The target was an AMP-binding protein from Acinetobacter baumannii: HCNLNITSIMQHALIVYADQEIVTLKADGISKHRYTYKDAFERVAQFANALDRLNISSDAKVGTMAWNSFQHFELHYAIPCTGRIYHTINPKLAPEQLIQIINSAQDEVLIIEPDCLALVDSIYDNIKPVIKHFIVLGDPNKNLKAQFDFVFYEELIAPEQSYYDWPDIPEAVSY

The starting design was a 70-residue minibinder: SSGFQMLPYFVDLDDDPPKFRDENGEEVDLDEDKVDDEEMKKAYKQIKEVAEEDLAEGKKNVLIVASVFN

The predicted pose of the binder on its target:
Amino acid sequence: HCNLNITSIMQHALIVYADQEIVTLKADGISKHRYTYKDAFERVAQFANALDRLNISSDAKVGTMAWNSFQHFELHYAIPCTGRIYHTINPKLAPEQLIQIINSAQDEVLIIEPDCLALVDSIYDNIKPVIKHFIVLGDPNKNLKAQFDFVFYEELIAPEQSYYDWPDIPEAVSY
Amino acid sequence: SSGFQMLPYFVDLDDDPPKFRDENGEEVDLDEDKVDDEEMKKAYKQIKEVAEEDLAEGKKNVLIVASVFN
Repeated sequence: HCNLNITSIMQHALIVYADQEIVTLKADGISKHRYTYKDAFERVAQFANALDRLNISSDAKVGTMAWNSFQHFELHYAIPCTGRIYHTINPKLAPEQLIQIINSAQDEVLIIEPDCLALVDSIYDNIKPVIKHFIVLGDPNKNLKAQFDFVFYEELIAPEQSYYDWPDIPEAVSY
Repeated sequence: SSGFQMLPYFVDLDDDPPKFRDENGEEVDLDEDKVDDEEMKKAYKQIKEVAEEDLAEGKKNVLIVASVFN
């Protein structure tokens, strides 16, 4: 029975509140991002499709180093709703702690804010055997560079379908 | 050290005062005095400010997303 899982919350919200706005408080303390539940869950489906296209393991741990953003809201649904493990990582931890956390968790994917890119680049040699894919949030910016290949979240999800056939989460996987 | 939390809050702006509900639909008290974490207090304050602004603009419902590091 899955009536206590996050997928059912998402599906209920989409049915009842499709046009309700979601407001993200941006880091500058002034600007806001606004879209609707319909917009958000279409993008959630797009990211779910992208995870499948990248052949990410169906039970993979997905590490996130993210701030205030509507993209982070979308990850909160897309990752668990596909059966994957959402692993939030505090970007303010010391580099050695980050290395230990990532290597201990065996995160297959690392999703990071652009302003964390330099930090992740500085520890890359210590985490590269673990991480299969690096995804960078925010607006695509061709000036961002690192010693590793990465994709922008916005570019990753853009070509994907906005529909996904959500799996039924096994009752034995509790939360 | 501090950890990261996603804080999605559903806000019904037809209520007086506005009611904040978690992802399960349960009412949540955003009382700054009931938390010790300064980032959490800041997040509660910002969420309430957005709710007040949207109420003043005549909106009925909003989901507010804020990230907290504690």

The site ran along the target's E21–L25 strand, with K32 and R34 to one side and an aromatic helical patch (Y37, H72, F73, H76, Y77) to the other, continuing into A66–N68 and T88–K92. All structures and outcomes here were computed, and none was tested experimentally. Each variant was compared with the template, the best design up to that point.

## Variant 1

S2N, I47V, D54M and F69H went into a starting design that could not be placed reliably on the target. Together they were expected to help greatly, and the variant became the template. M54 lay against target R34, H69 met W67, and V47 grazed L25, while N2 found no lasting partner. No single swap could be credited.

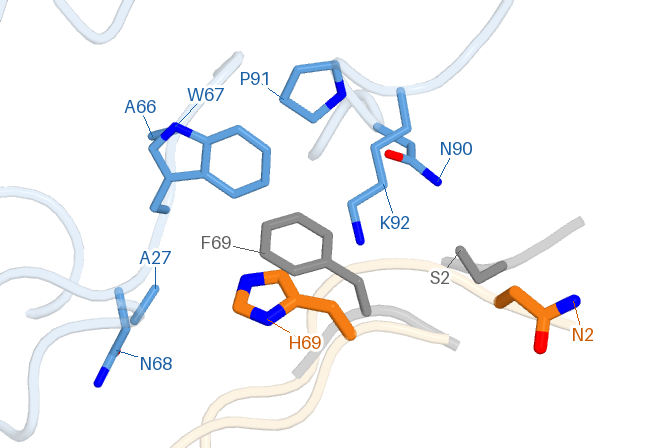
F69H and S2N near target W67, N68 and N90, with old side chains gray, new ones orange and target residues blue. Each close-up shows one of several predicted models, with close polar atoms joined by dashes; the text follows the consensus of the predictions, so the two can differ.

## Variant 2

The swaps were M6Y, N61H, L63V and N70S. M6 had rested on target H72, F73 and H76, N61 on Q20, and L63 on I22, Y37 and F73; N70 skimmed N90. The set was expected to hurt. Those first three positions kept their partners and S70 hydrogen-bonded to target K92, but binder F4 left H72 and I64 left L25, perhaps reflecting a poorer fit.

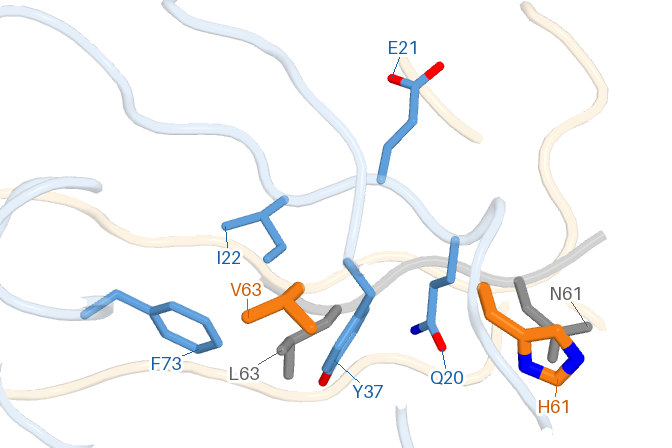
L63V and N61H beside target Q20, I22, Y37 and F73.

## Variant 3

V47F replaced a residue grazing target L25, and K59E a lysine salt-bridged to E21. The pair was expected to hurt badly, and no reliable pose remained. Glutamate probably repelled target E21, though the bulkier F47 may have contributed.

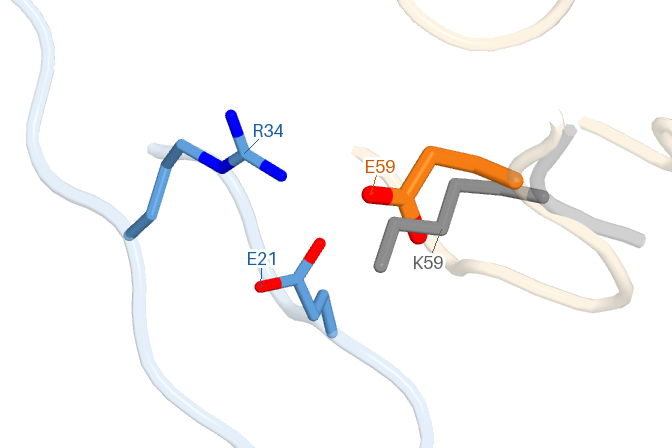
K59E, overlaid on the template's pose, with target E21 and R34.

## Variant 4

E57R and V62F changed a salt-bridge partner of target R34 and a valine resting on E21. Both together were expected to hurt severely. The binder's position became uncertain, plausibly because arginine faced arginine or the ring crowded the strand.

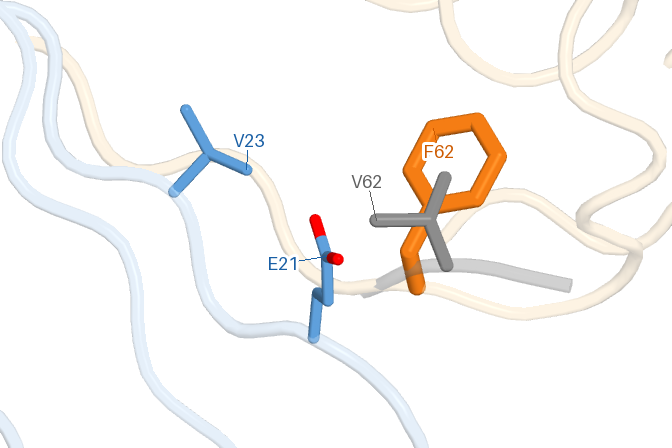
V62F beside target E21 and V23.

## Variant 5

Before V50Y and V65N, V50 touched target V23 and K32, while V65 paired its backbone with V23 and L25 and leaned on T24 and F73. The swaps were expected to hurt considerably. Strand pairing survived, and hydrogen bonds formed from Y50 to target R34 and N65 to T24. These may not have repaid the cost of burying a polar amide against F73.

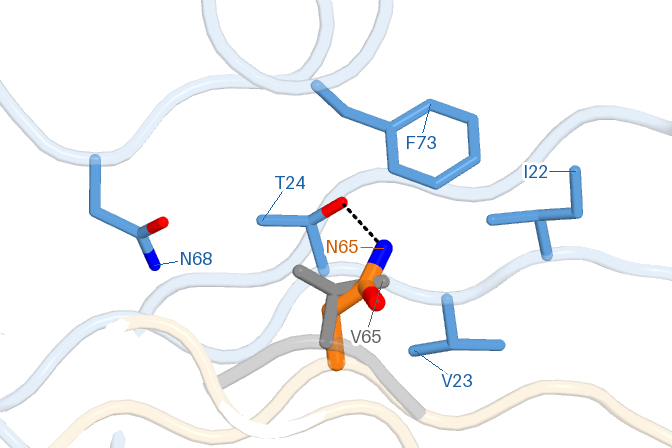
V65N among target V23, T24, N68 and F73.

## Variant 6

P8M and F10N altered the first strand, where P8 had no stable partner and F10 brushed target Y37. This pair was expected to help and was carried forward. M8 reached target F73 and H76, while N10 stayed peripheral. Methionine's flexible, nonpolar chain likely suited the aromatic patch, and removing proline may have improved the strand.

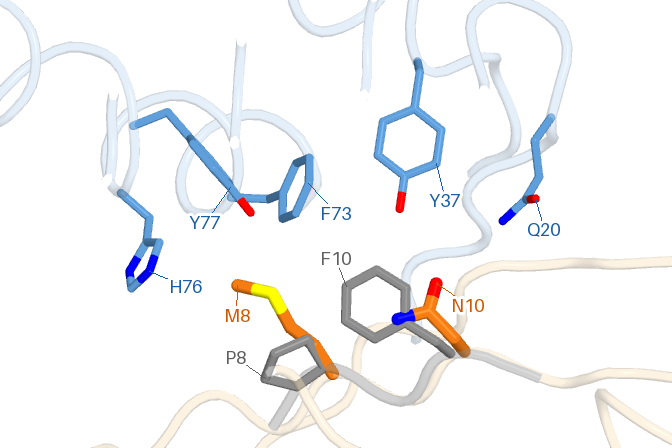
P8M and F10N near target Y37, F73 and H76.

## Variant 7

Next came M8R, M54T, E57M and L63E. M8 had covered target F73 and H76, M54 and E57 had engaged R34, and L63 had sat against I22, Y37 and F73. The combination was expected to hurt. R8, T54 and E63 hydrogen-bonded to target Y77, R34 and Y37 respectively, but positions 8 and 63 left F73 and the R34 salt bridge vanished. Polar contacts seemed a poor trade for nonpolar burial.

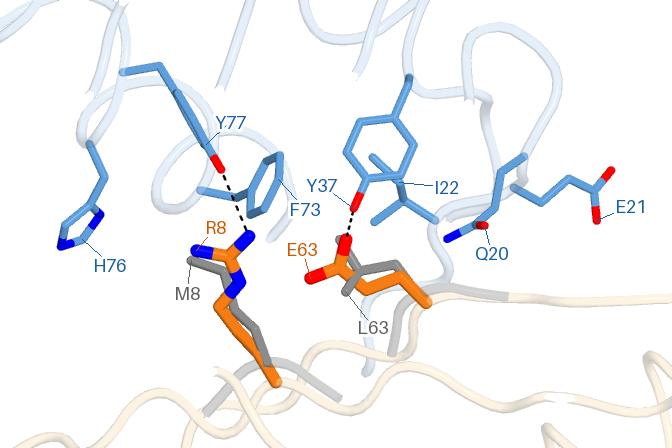
L63E and M8R with target Y37, F73, H76 and Y77.

## Variant 8

N24K, K42E, I64P and A66S involved marginal contacts: none for N24, target A27 for K42, V23 and L25 for I64, and L25 and N68 for A66. They were expected to hurt heavily, leaving no dependable pose. Proline, which lacks a backbone NH, may have distorted the pairing strand between binder L63 and V65.

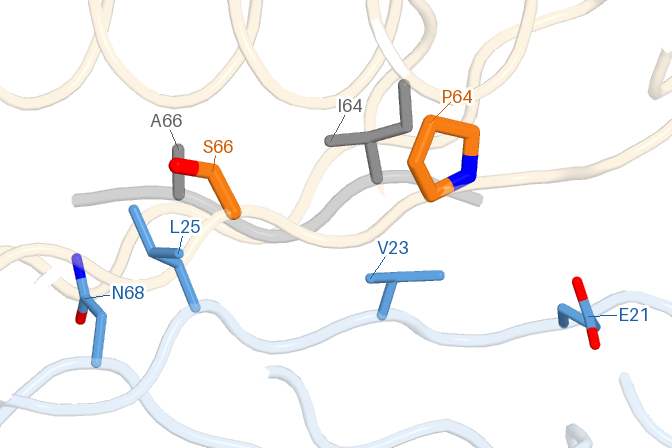
A66S and I64P near target V23, L25 and N68.

## Variant 9

N2Y, F4H and K42W replaced an asparagine now hydrogen-bonded to target T88 and N90, a phenylalanine on N68 and H72, and a lysine skimming A27. The changes were expected to hurt a great deal. W42 met target G29, but Y2 and H4 held nothing steadily, suggesting that the N-terminal segment had come loose.

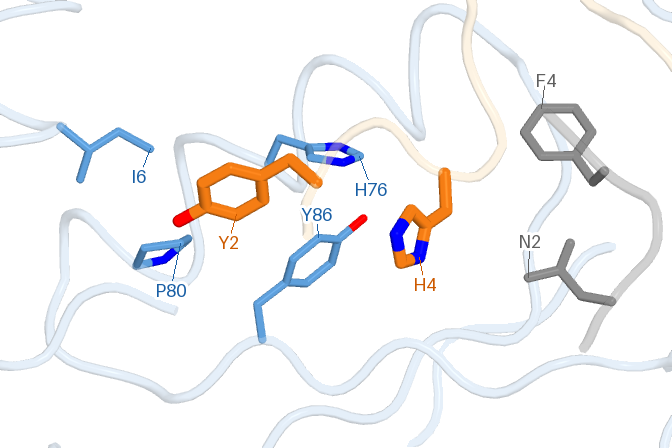
N2Y and F4H, with the template overlaid on the new pose, near target I6, H76, P80 and Y86.

## Variant 10

E53W removed a salt-bridge partner of target K32, and H69Y changed the residue on W67. The two were expected to hurt. W53 still touched K32 and Y69 moved to target I89–P91, but binder V65 lost its backbone bond to L25. Weaker strand pairing and the missing K32 bridge may have outweighed the gains.

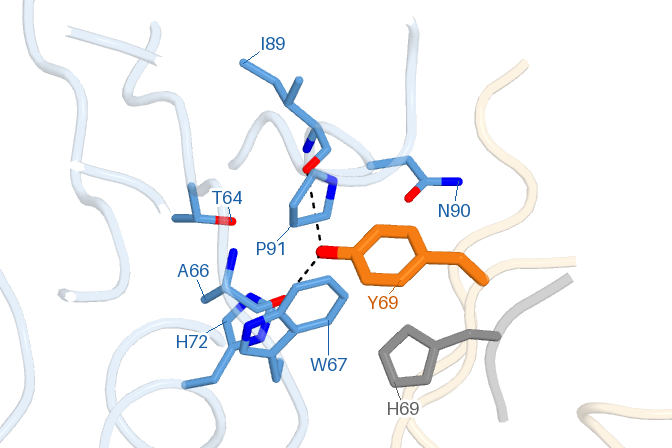
H69Y with target A66, W67, I89 and N90.

## Variant 11

In M6W, K42L and Q46Y, the outgoing residues touched target H72, F73 and H76, A27 (lightly), and L25, respectively. The trio was expected to hurt sharply. W6 added target N68 and Y46 added G29, yet binder M8 lost H76. Tryptophan possibly crowded its neighbor off the patch.

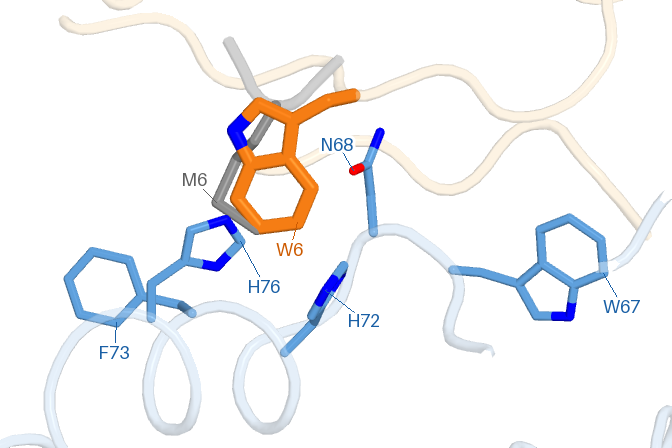
M6W against target N68, H72, F73 and H76.

## Variant 12

This variant carried F4R, N10Q, E57D and N61D. F4 had lain on target N68 and H72, N10 near Q20 and Y37, E57 against R34, and N61 on Q20. It was expected to hurt. The last three positions kept their partners, including the salt bridge, whereas R4 shifted to target W67 and binder M8 left H76. Looser coverage of the aromatic patch was a plausible cause.

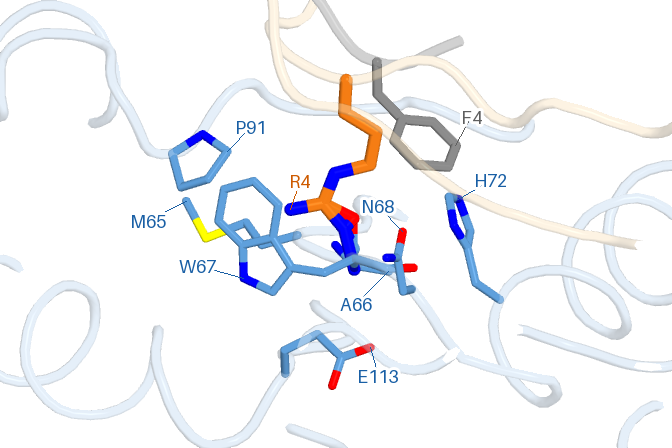
F4R near target W67, N68 and H72.

## Variant 13

D15A and A43V changed residues with no stable target contact, and H69L the one on target W67. These swaps were expected to help, giving a new template. L69 kept W67 and added N90 and K92, while A15 and V43 stayed out of the interface. Leucine probably fitted well between the indole and lysine's aliphatic stem, although the other swaps could have acted through the fold.

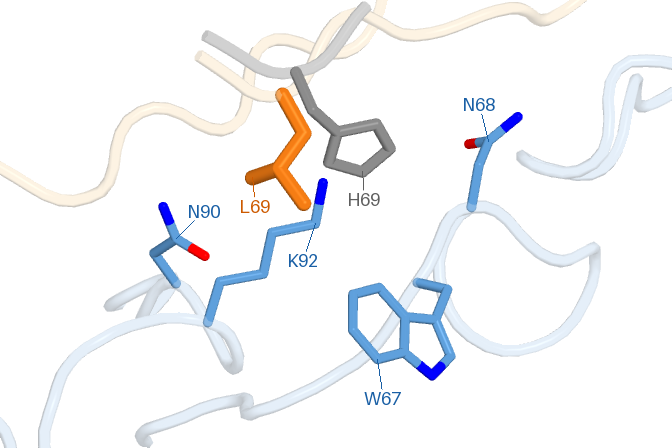
H69L with target W67, N90 and K92.

## Variant 14

F4L, L63E, V65A and L69Q changed the nonpolar residues on target H72 (F4), F73 (L63 and V65) and W67 (L69). The set was expected to hurt markedly. Backbone pairing persisted and E63 and Q69 made hydrogen bonds, but E63 and A65 lost target F73, and L4 left H72 for W67. Pairing apparently needed nonpolar support.

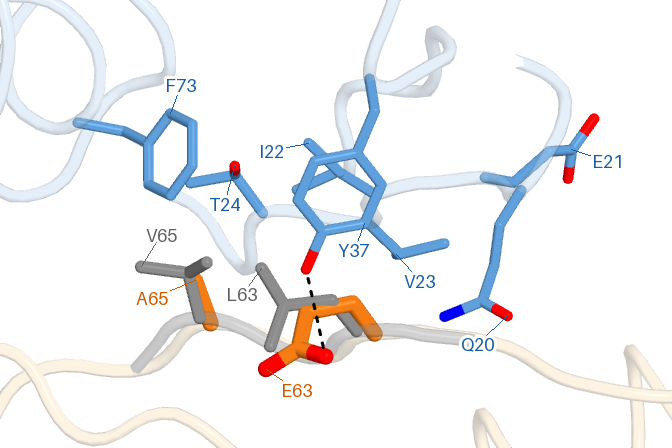
L63E and V65A beside target T24, Y37 and F73.

## Variant 15

F4Y altered the ring on target N68, H72 and T88; Y9L and K42I altered residues without lasting contacts. The result was expected to make little difference, so the template stayed. Y4 moved to target W67 and P91, and binder G3 and Q5 took over hydrogen bonding to T88 from N2, perhaps compensating.

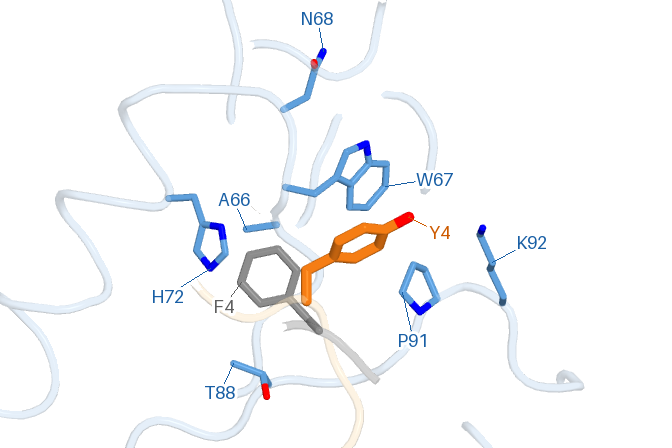
F4Y among target W67, H72, T88 and P91.

## Variant 16

Q46L, E57Y, V62Y and V65N replaced residues contacting target G29, R34, E21 and V23, and T24 and F73, respectively. They were expected to hurt badly, and the binder could no longer be placed with confidence. Losing the R34 bridge, enlarging position 62 and making position 65 polar were all plausible causes.

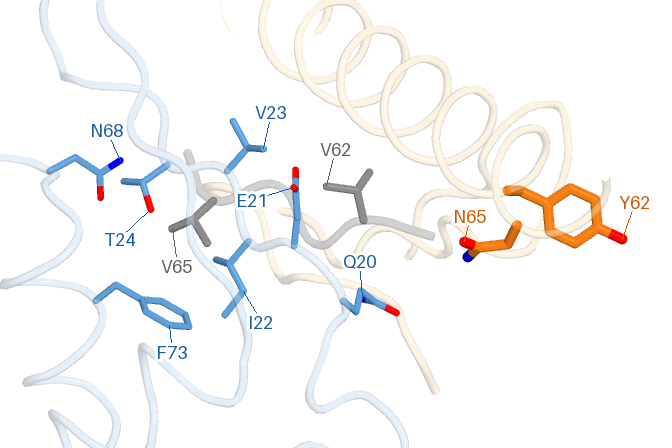
V65N and V62Y, overlaid on the template's pose, with target E21, V23, T24 and F73.

## Variant 17

Ahead of N2L, M8E, E53R and E57K, N2 bonded to target T88 and N90, M8 covered F73 and H76, and the glutamates bridged to K32 and R34. The swaps were expected to hurt. L2 kept only a backbone bond to N90, E8 merely skimmed the patch, and R53 and K57 faced positive charges, which likely repelled them.

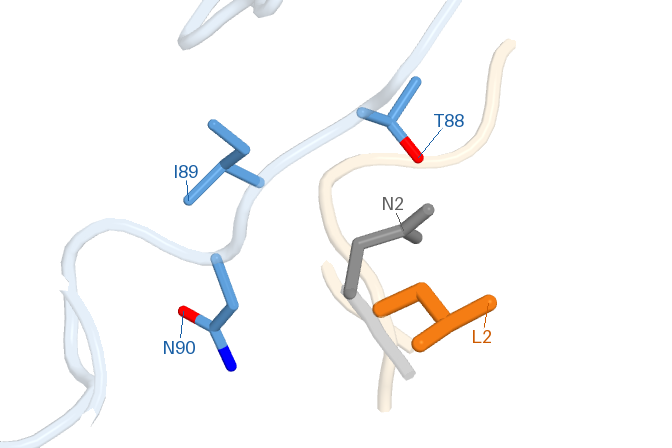
N2L beside target T88, I89 and N90.

## Variant 18

E57R, K59W and V62I changed the salt-bridge partners of target R34 and E21 and the valine on E21 and V23. This combination was expected to hurt greatly. R57 confronted R34, W59 touched E21 without complementing its charge, and I62 made only glancing contact. Loss of both bridges was the likeliest explanation.

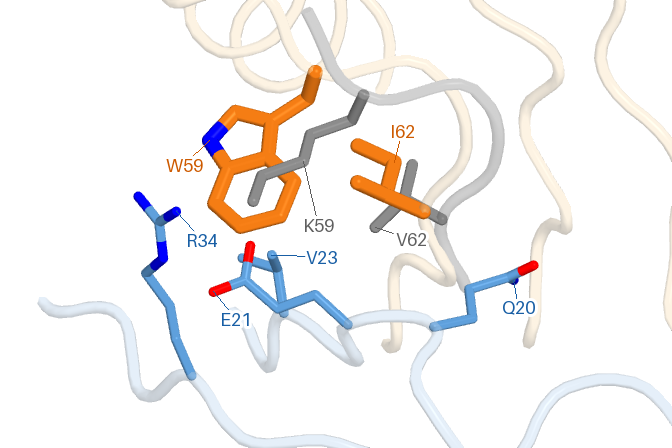
K59W and V62I near target E21, V23 and R34.

## What the target wants

The best design was variant 13, with a confidently modelled interface and predicted binding far better than the start's: SNGFQMLMYNVDLDADPPKFRDENGEEVDLDEDKVDDEEMKKVYKQVKEVAEEMLAEGKKNVLIVASVLN

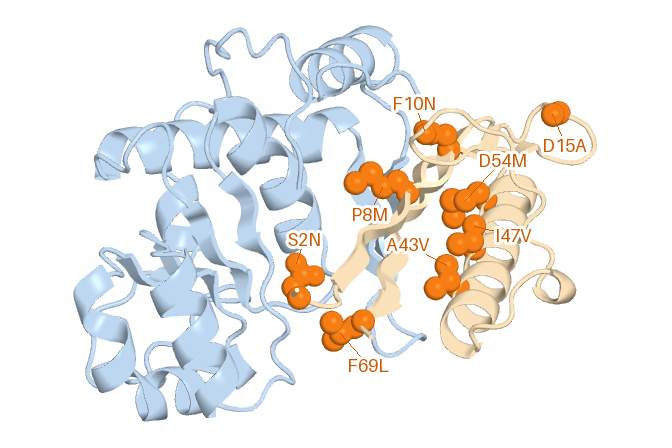
The final complex, with the target pale blue, the binder pale orange and side chains that differ from the start as orange spheres.

Because swaps always came in groups, individual preferences remained inferences. The predictions favored a binder strand pairing through L63 and V65 with target E21, V23 and L25. Around it they favored moderately sized nonpolar residues: M6, M8, L63 and V65 over the aromatic patch centered on target F73, and L69 against W67. Binder position 4 suited an aromatic ring, with phenylalanine and tyrosine apparently comparable, and N2 offered hydrogen bonds to target T88 and N90.

Along the flank, they favored complementary charges, with binder E53 facing target K32, E57 facing R34 and K59 facing E21, and with M54 resting on R34. They disfavored reversing those charges, placing polar groups on target F73, adding proline to the pairing strand, or putting bulky rings at binder positions 6 and 62.